The target is a Cupin 2 conserved barrel domain-containing protein from Actinomycetes, possibly a single domain of it: MARMGYVIVDAKSVAAGHGPHPAASPYDRRISETLGITAFELYQVELPAHAETVTHDHTDDRNDDVYAIISGSGWVVVDDTPYPITPGQFISVDLEHRRHLRAGPDGLTFIAICAEQRT

The starting binder is a nanobody (VHH) of 123 residues: EVQLVESGGGVVQPGGSLRLSCAASGFAVSDADMYWYRQAAGIERELIASIFSDGGTYYVDSVKGRFTISRDNSENTMYLQMNSLRAEDTGLYYCTAVLLYPFGGVRLPNTYWGQGTLVTVSS

A model of the two together, with the target as the first chain:
Amino acid sequence: MARMGYVIVDAKSVAAGHGPHPAASPYDRRISETLGITAFELYQVELPAHAETVTHDHTDDRNDDVYAIISGSGWVVVDDTPYPITPGQFISVDLEHRRHLRAGPDGLTFIAICAEQRT
Amino acid sequence: EVQLVESGGGVVQPGGSLRLSCAASGFAVSDADMYWYRQAAGIERELIASIFSDGGTYYVDSVKGRFTISRDNSENTMYLQMNSLRAEDTGLYYCTAVLLYPFGGVRLPNTYWGQGTLVTVSS
């Protein structure tokens, strides 16, 4: 693709499920790769109603991540406690705590940003 | 075969109470995320309460403090205790069970619905 110093991409044009990790979700659109960004990973994730991401922590990889809620509703579950989430919210969870996202009855679309912690 | 059978609906006056039951078969209620929905006439059904397999609960603001979701694992039944009922609580109440299966970094739902039980709050 010819480069004019910028890239604009429609998320729907980025195939879901592409990724190098065994834990990559079939609903992950790896936007950072299509944009040519290497400093962090950025995904748009579109969970159908009541689907959940896998429970995990970041103790082993020491990645910071942020979840930005775009549409739908659901919960962030931290150490088995559900906290309701709505569009416009941003979430981070400390490395040692188990977390996952749970979609509500209308599904949940969010942006996940993931980068190795510097300090 | 998975089945959900609601009961306990009826006609009650404002301020009254009802207890809805959702008897489950084909799975253990402790293994599912379970929900109560209601549908008023002419409106899309809405989630009102949840009890998750990990024990967490959730209520929408309009029922918080008035309704209590619970389950009895030995009877394999979920309940909704509804107190201080209002006319706006009138509707068809459905129970739902969501069984989650791992799939490539997510857990995907198989979702089952009951047939509904009618609650009418009128004087």

The site spans several strands of the target and the loops beside them. It offers a nonpolar patch at W75, P82 and P84, a charged group of E52, D80 and R102, a stretch from H50 to V54 with accessible backbone, and a loop carrying P26 and Y27. In the starting design, the binder's CDR2 loop covers the nonpolar patch, CDR1 and CDR2 meet the charges, and CDR3 runs along the accessible stretch and reaches the target's loop.

Residues are numbered sequentially along each chain, not by an antibody scheme. All structures and binding effects described here are computed, and none has been measured. Each round makes a substitution in the current lead, the best design so far.

Q: How would you characterise the effect on binding of D33E, in the binder's CDR1?

A: Unfavourable: predicted binding suffers greatly. Binder D33 forms a salt bridge with target R102 but also lies close to the like charge of target E52. Glutamate keeps that negative charge on a longer side chain. The variant cannot be placed on the target with confidence, so its contacts are unknown, though the longer acid may fit poorly between these charges. The starting design remains the lead.

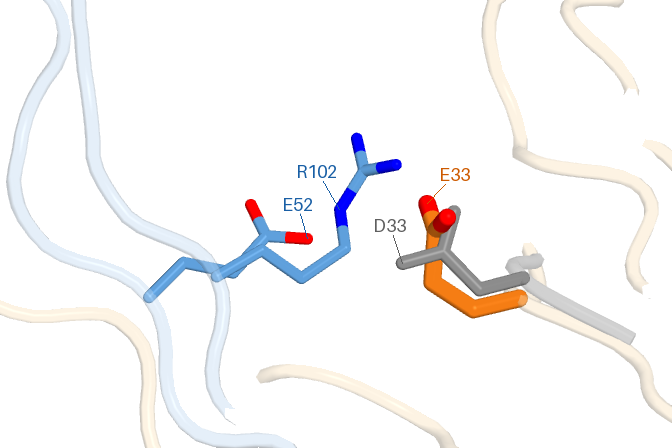
Binder substitution D33E beside target E52 and R102, with the old side chain in gray, the new one in orange and the target's residues in blue. Throughout, dashed lines are the polar contacts of just the one model drawn; only those that persist from model to model count as bonds in the text.

Q: Would you estimate that D54Y, in CDR2, improves, impairs or maintains binding?

A: It likely impairs binding, and the predicted loss is large. Binder D54 rests against target D80, despite their shared charge, and forms a salt bridge with target R102. Tyrosine is neutral and much bulkier. No reliable bound arrangement emerges for it, but losing the salt bridge and crowding the site are both plausible causes. The substitution is dropped.

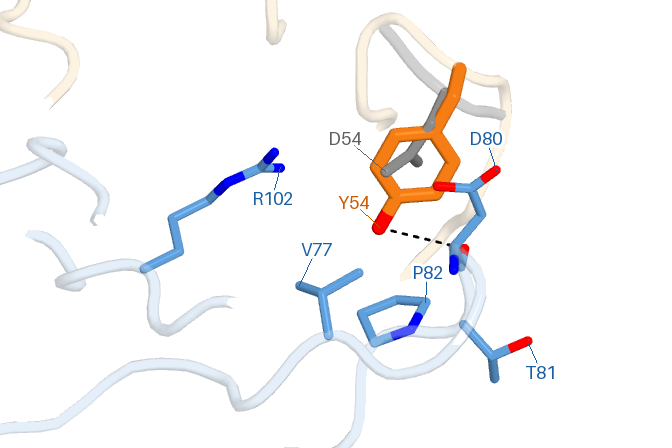
Binder substitution D54Y with target V77, D80, P82 and R102.

Q: Could D33N, in CDR1, give the binder a tighter hold on the target?

A: Yes, a tighter hold is predicted. Asparagine is about the size of aspartate, but it is uncharged and can donate a hydrogen bond. The binder gives up this position's salt bridge with target R102, and in place of a like charge near target E52 it now has a hydrogen bond to that residue. Taken with D33E, this suggests that suiting E52 matters more here than offering R102 an acid. D33N is carried forward in the current lead.

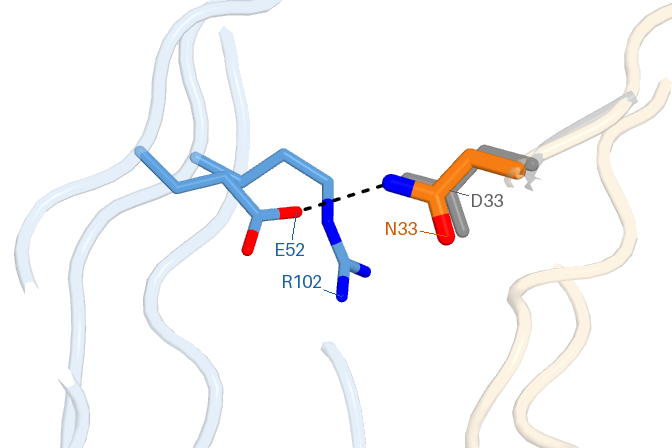
Binder substitution D33N with target E52 and R102.

Q: With N33 in place, what effect does D54Y have on binding?

A: An unfavourable one: computed binding again falls sharply. In the current lead, binder D54 still lies against target D80 and pairs with target R102, and the tyrosine variant again has no dependable position on the target. The same result with either residue at position 33 suggests that the problem belongs to position 54 itself. D54 stays.

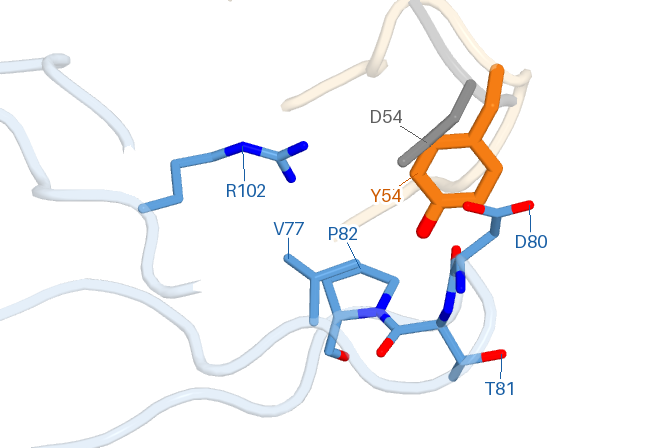
Binder substitution D54Y, laid onto the earlier design's pose, with target V77, D80, P82 and R102.

Q: Is V106I, in CDR3, likely to improve, impair or maintain binding?

A: It is predicted to maintain binding at about the same level. In the current lead, binder V106 sits against target Y27 and E52. Isoleucine, larger by one carbon, keeps the contact with Y27 and meets target L47 instead of E52. This looks like an even exchange between similar branched, nonpolar side chains. The lead keeps V106.

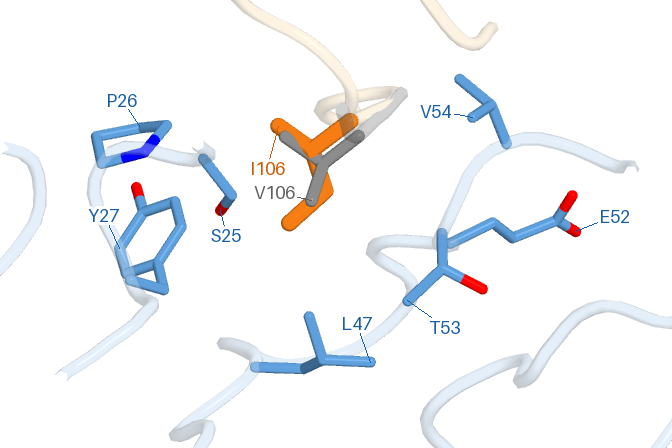
Binder substitution V106I among target P26, Y27, L47 and E52.

Q: Could G56D, in CDR2, tighten the binder's hold?

A: No, the modelled hold is much looser. Binder G56 only grazes target D80 and P82. The new aspartate presses against P82, while nearby binder D54 loses both its contact with D80 and its salt bridge with target R102. Farther away, binder G105 gains a backbone hydrogen bond with target A23, which apparently does not compensate. A side chain at position 56 seems to disturb D54, and another acid near D80 may add to the cost. G56 is retained.

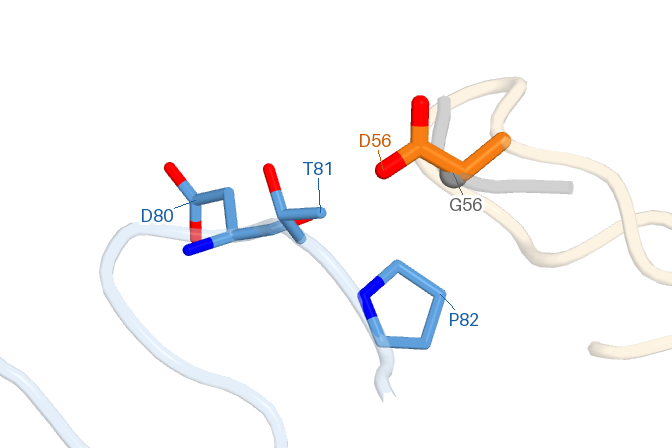
Binder substitution G56D with target D80, T81 and P82.

Q: How would you describe the effect on binding of T57I, in CDR2?

A: Favourable: predicted binding improves. Isoleucine keeps threonine's branched shape but lacks its hydroxyl and is more hydrophobic. Both residues only brush target P82, so the contacts do not explain the gain. T57I joins D33N in the current lead.

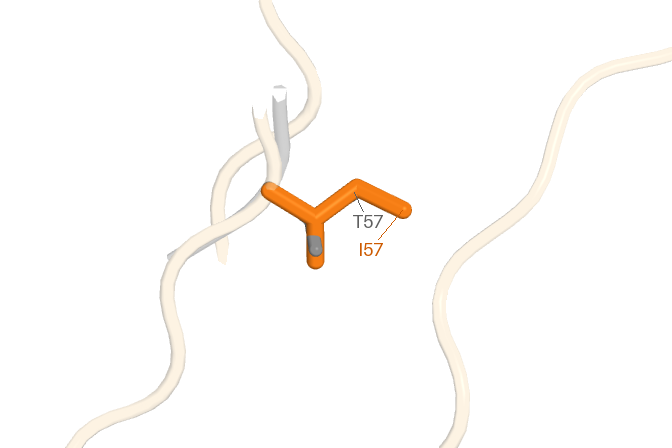
Binder substitution T57I, with no target residue close enough to be drawn.

Q: Do you expect F52L, in CDR2, to improve, impair or maintain binding?

A: It is predicted to impair binding severely. The ring of binder F52 lies against target W75, P82 and R102. A flat aromatic surface suits all of these partners, since it can pack with tryptophan and proline and interact with the charged end of arginine. Leucine is hydrophobic too, but smaller and without a ring, and the variant yields no convincing complex. Hydrophobicity alone is probably not enough here, and F52 stays.

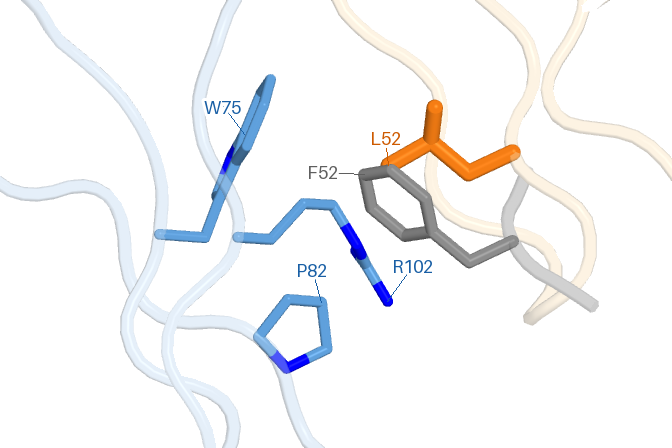
Binder substitution F52L with target W75, P82 and R102.

Q: Might F103A, in CDR3, give the binder a firmer grip?

A: No, the predicted grip stays similar. Binder F103 leans on P26 in the target's loop, whereas alanine hardly reaches it. Removing a whole ring with so little effect suggests that this contact contributes little, unlike those of binder F52. The lead keeps F103.

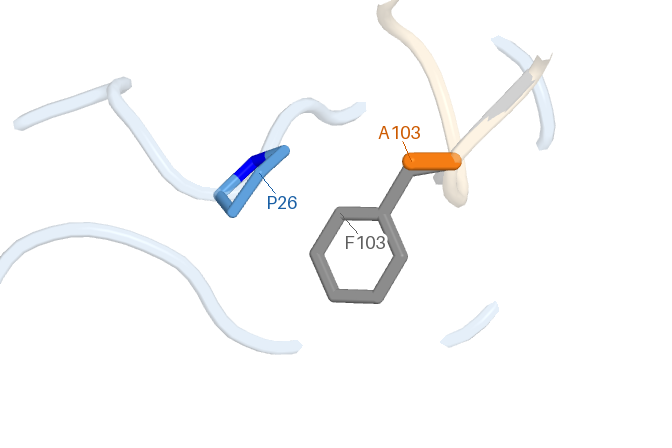
Binder substitution F103A with target P26.

Q: What effect does Y58M, in CDR2, have on binding to the target?

A: A strongly unfavourable one, according to the prediction. Binder Y58 covers target W75 and P84. Methionine touches both and also reaches target P82, so the list of partners alone does not explain the loss. A rigid aromatic ring may match tryptophan and proline surfaces better than a flexible chain does. Y58 is retained.

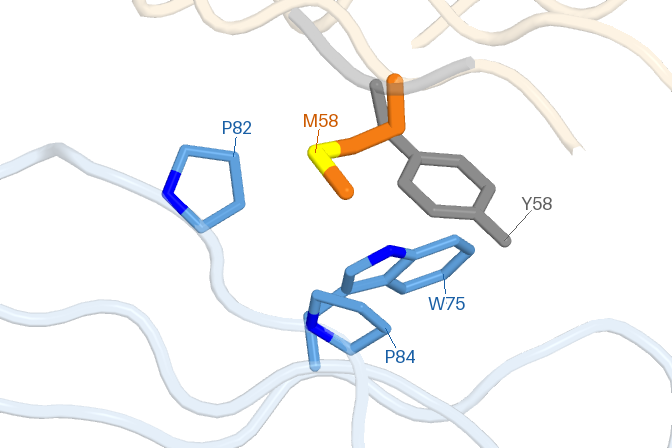
Binder substitution Y58M with target W75, P82 and P84.

Q: Would you estimate that R107M, in CDR3, improves, impairs or maintains binding?

A: It likely maintains binding, with little computed difference. Binder R107 holds target E52 through both a hydrogen bond between their backbones and a salt bridge. Methionine keeps the backbone bond and rests against E52 without the charge pairing. Nearby, binder G105 loses its backbone hydrogen bond with target V54. The salt bridge therefore appears dispensable, perhaps because the new packing offsets the losses. The lead keeps R107.

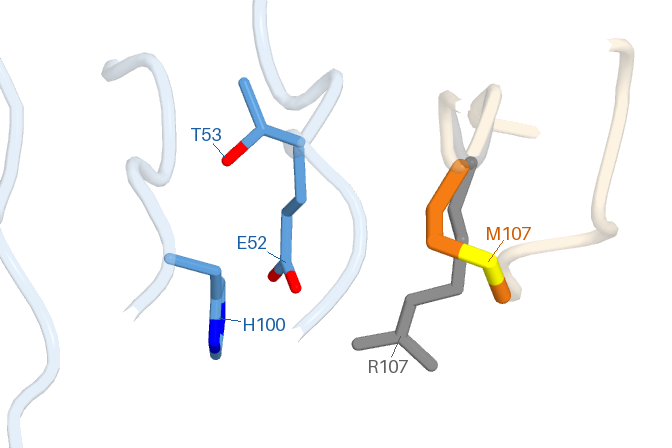
Binder substitution R107M with target E52, T53 and H100.

Q: Could P109N, in CDR3, give the binder a tighter hold?

A: No, a far looser hold is predicted. Binder P109 fits against target H50 and A51. Asparagine still meets H50 and adds a hydrogen bond to the backbone of target A49, but it loses the contact with A51. Proline also restricts its own backbone, so it may help hold CDR3 in shape in a way that the new bond cannot replace. P109 stays.

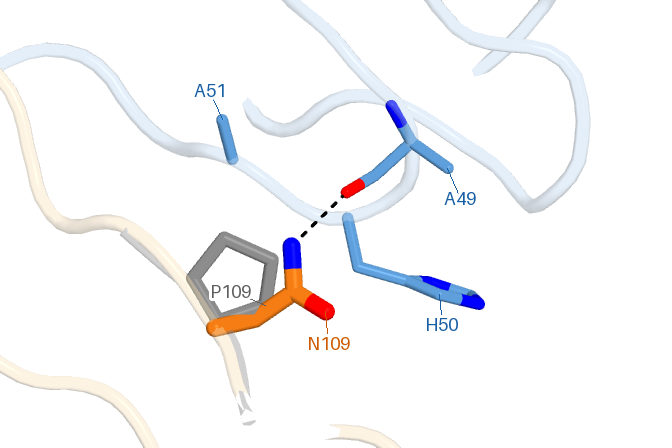
Binder substitution P109N with target A49, H50 and A51.

Q: How would you characterise the effect on binding of G105R, in CDR3?

A: Unfavourable: modelled binding suffers heavily. The backbone of binder G105 forms a hydrogen bond with the backbone of target V54, near the target's loop from A23 to P26. The arginine variant's placement is too uncertain for its contacts to be read. Since R107M loses the same bond at little cost, the likelier trouble is arginine's bulk or charge, or the loss of a backbone shape that glycine readily adopts. G105 is retained.

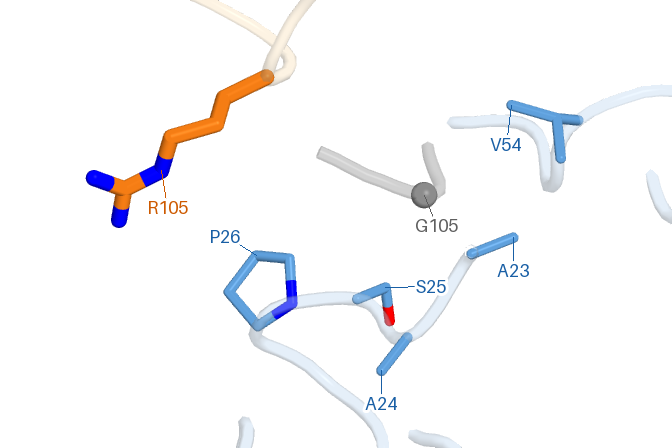
Binder substitution G105R, laid onto the earlier design's pose, with target A23 to P26 and V54.

Q: Is G56K, in CDR2, likely to improve, impair or maintain binding?

A: It is predicted to impair binding. Where glycine makes only glancing contact, lysine forms a hydrogen bond to the backbone of target D80 and lies against target P82. Yet binder D54 again loses its contact with D80 and its salt bridge with target R102. The penalty is milder than with G56D, perhaps because a positive charge suits the surroundings of D80 better. Opposite charges cause the same disruption, which points to the added side chain itself as the problem. G56 stays.

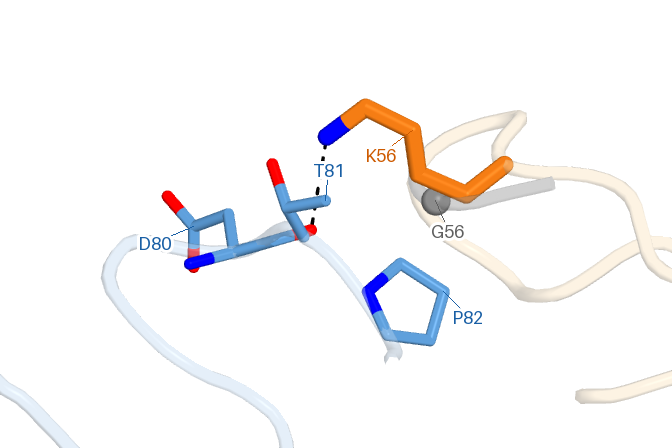
Binder substitution G56K with target D80, T81 and P82.

Q: Could F52K, in CDR2, strengthen the binder's hold on the target?

A: No, the computed hold is much weaker. Lysine removes the ring that rests on target W75, P82 and R102, and it would bring a positive charge close to that arginine. As with leucine, no trustworthy bound structure results. The missing ring is the simplest explanation for both variants, with repulsion a possible extra cost here. The lead keeps F52.

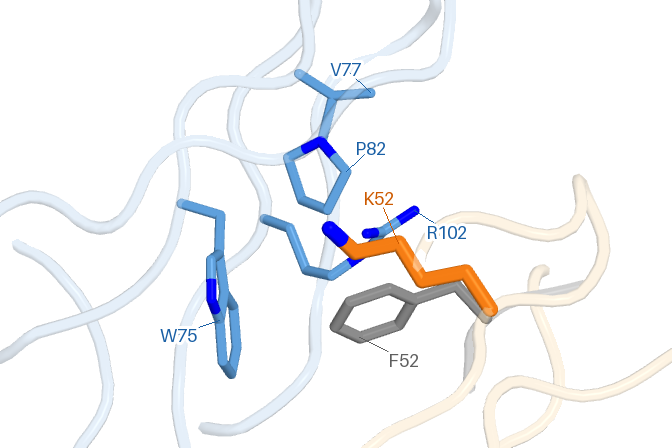
Binder substitution F52K, laid onto the earlier design's pose, with target W75, V77, P82 and R102.

The best design overall carries D33N and T57I. It is predicted to bind far better than the starting nanobody, and its modelled interface is moderately confident.

Its sequence is: EVQLVESGGGVVQPGGSLRLSCAASGFAVSDANMYWYRQAAGIERELIASIFSDGGIYYVDSVKGRFTISRDNSENTMYLQMNSLRAEDTGLYYCTAVLLYPFGGVRLPNTYWGQGTLVTVSS

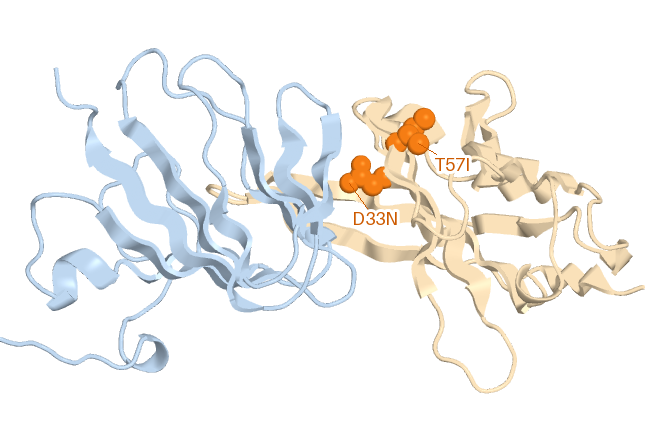
The whole final complex, with the target in pale blue, the binder in pale orange and the side chains changed by D33N and T57I as orange spheres.

Against this target, the predictions favour aromatic rings at binder positions 52 and 58, covering the patch of target W75, P82 and P84. Leucine or lysine at 52 and methionine at 58 are poor replacements. Among the target's charges, they favour a small neutral residue that can hydrogen bond to E52, namely binder N33, and a short acid that pairs with R102, namely binder D54. Glutamate at 33 and tyrosine at 54 are best avoided. Isoleucine is preferred to threonine at binder position 57, for reasons the contacts leave open.

Along CDR3, the predictions favour a backbone that pairs with target E52 and a proline at binder position 109 against target H50 and A51. They also favour glycine at binder positions 56 and 105, where the charged side chains tried all lower predicted binding, even when they make new contacts. Binder positions 103, 106 and 107 appear more forgiving, accepting alanine, isoleucine and methionine respectively with little predicted change.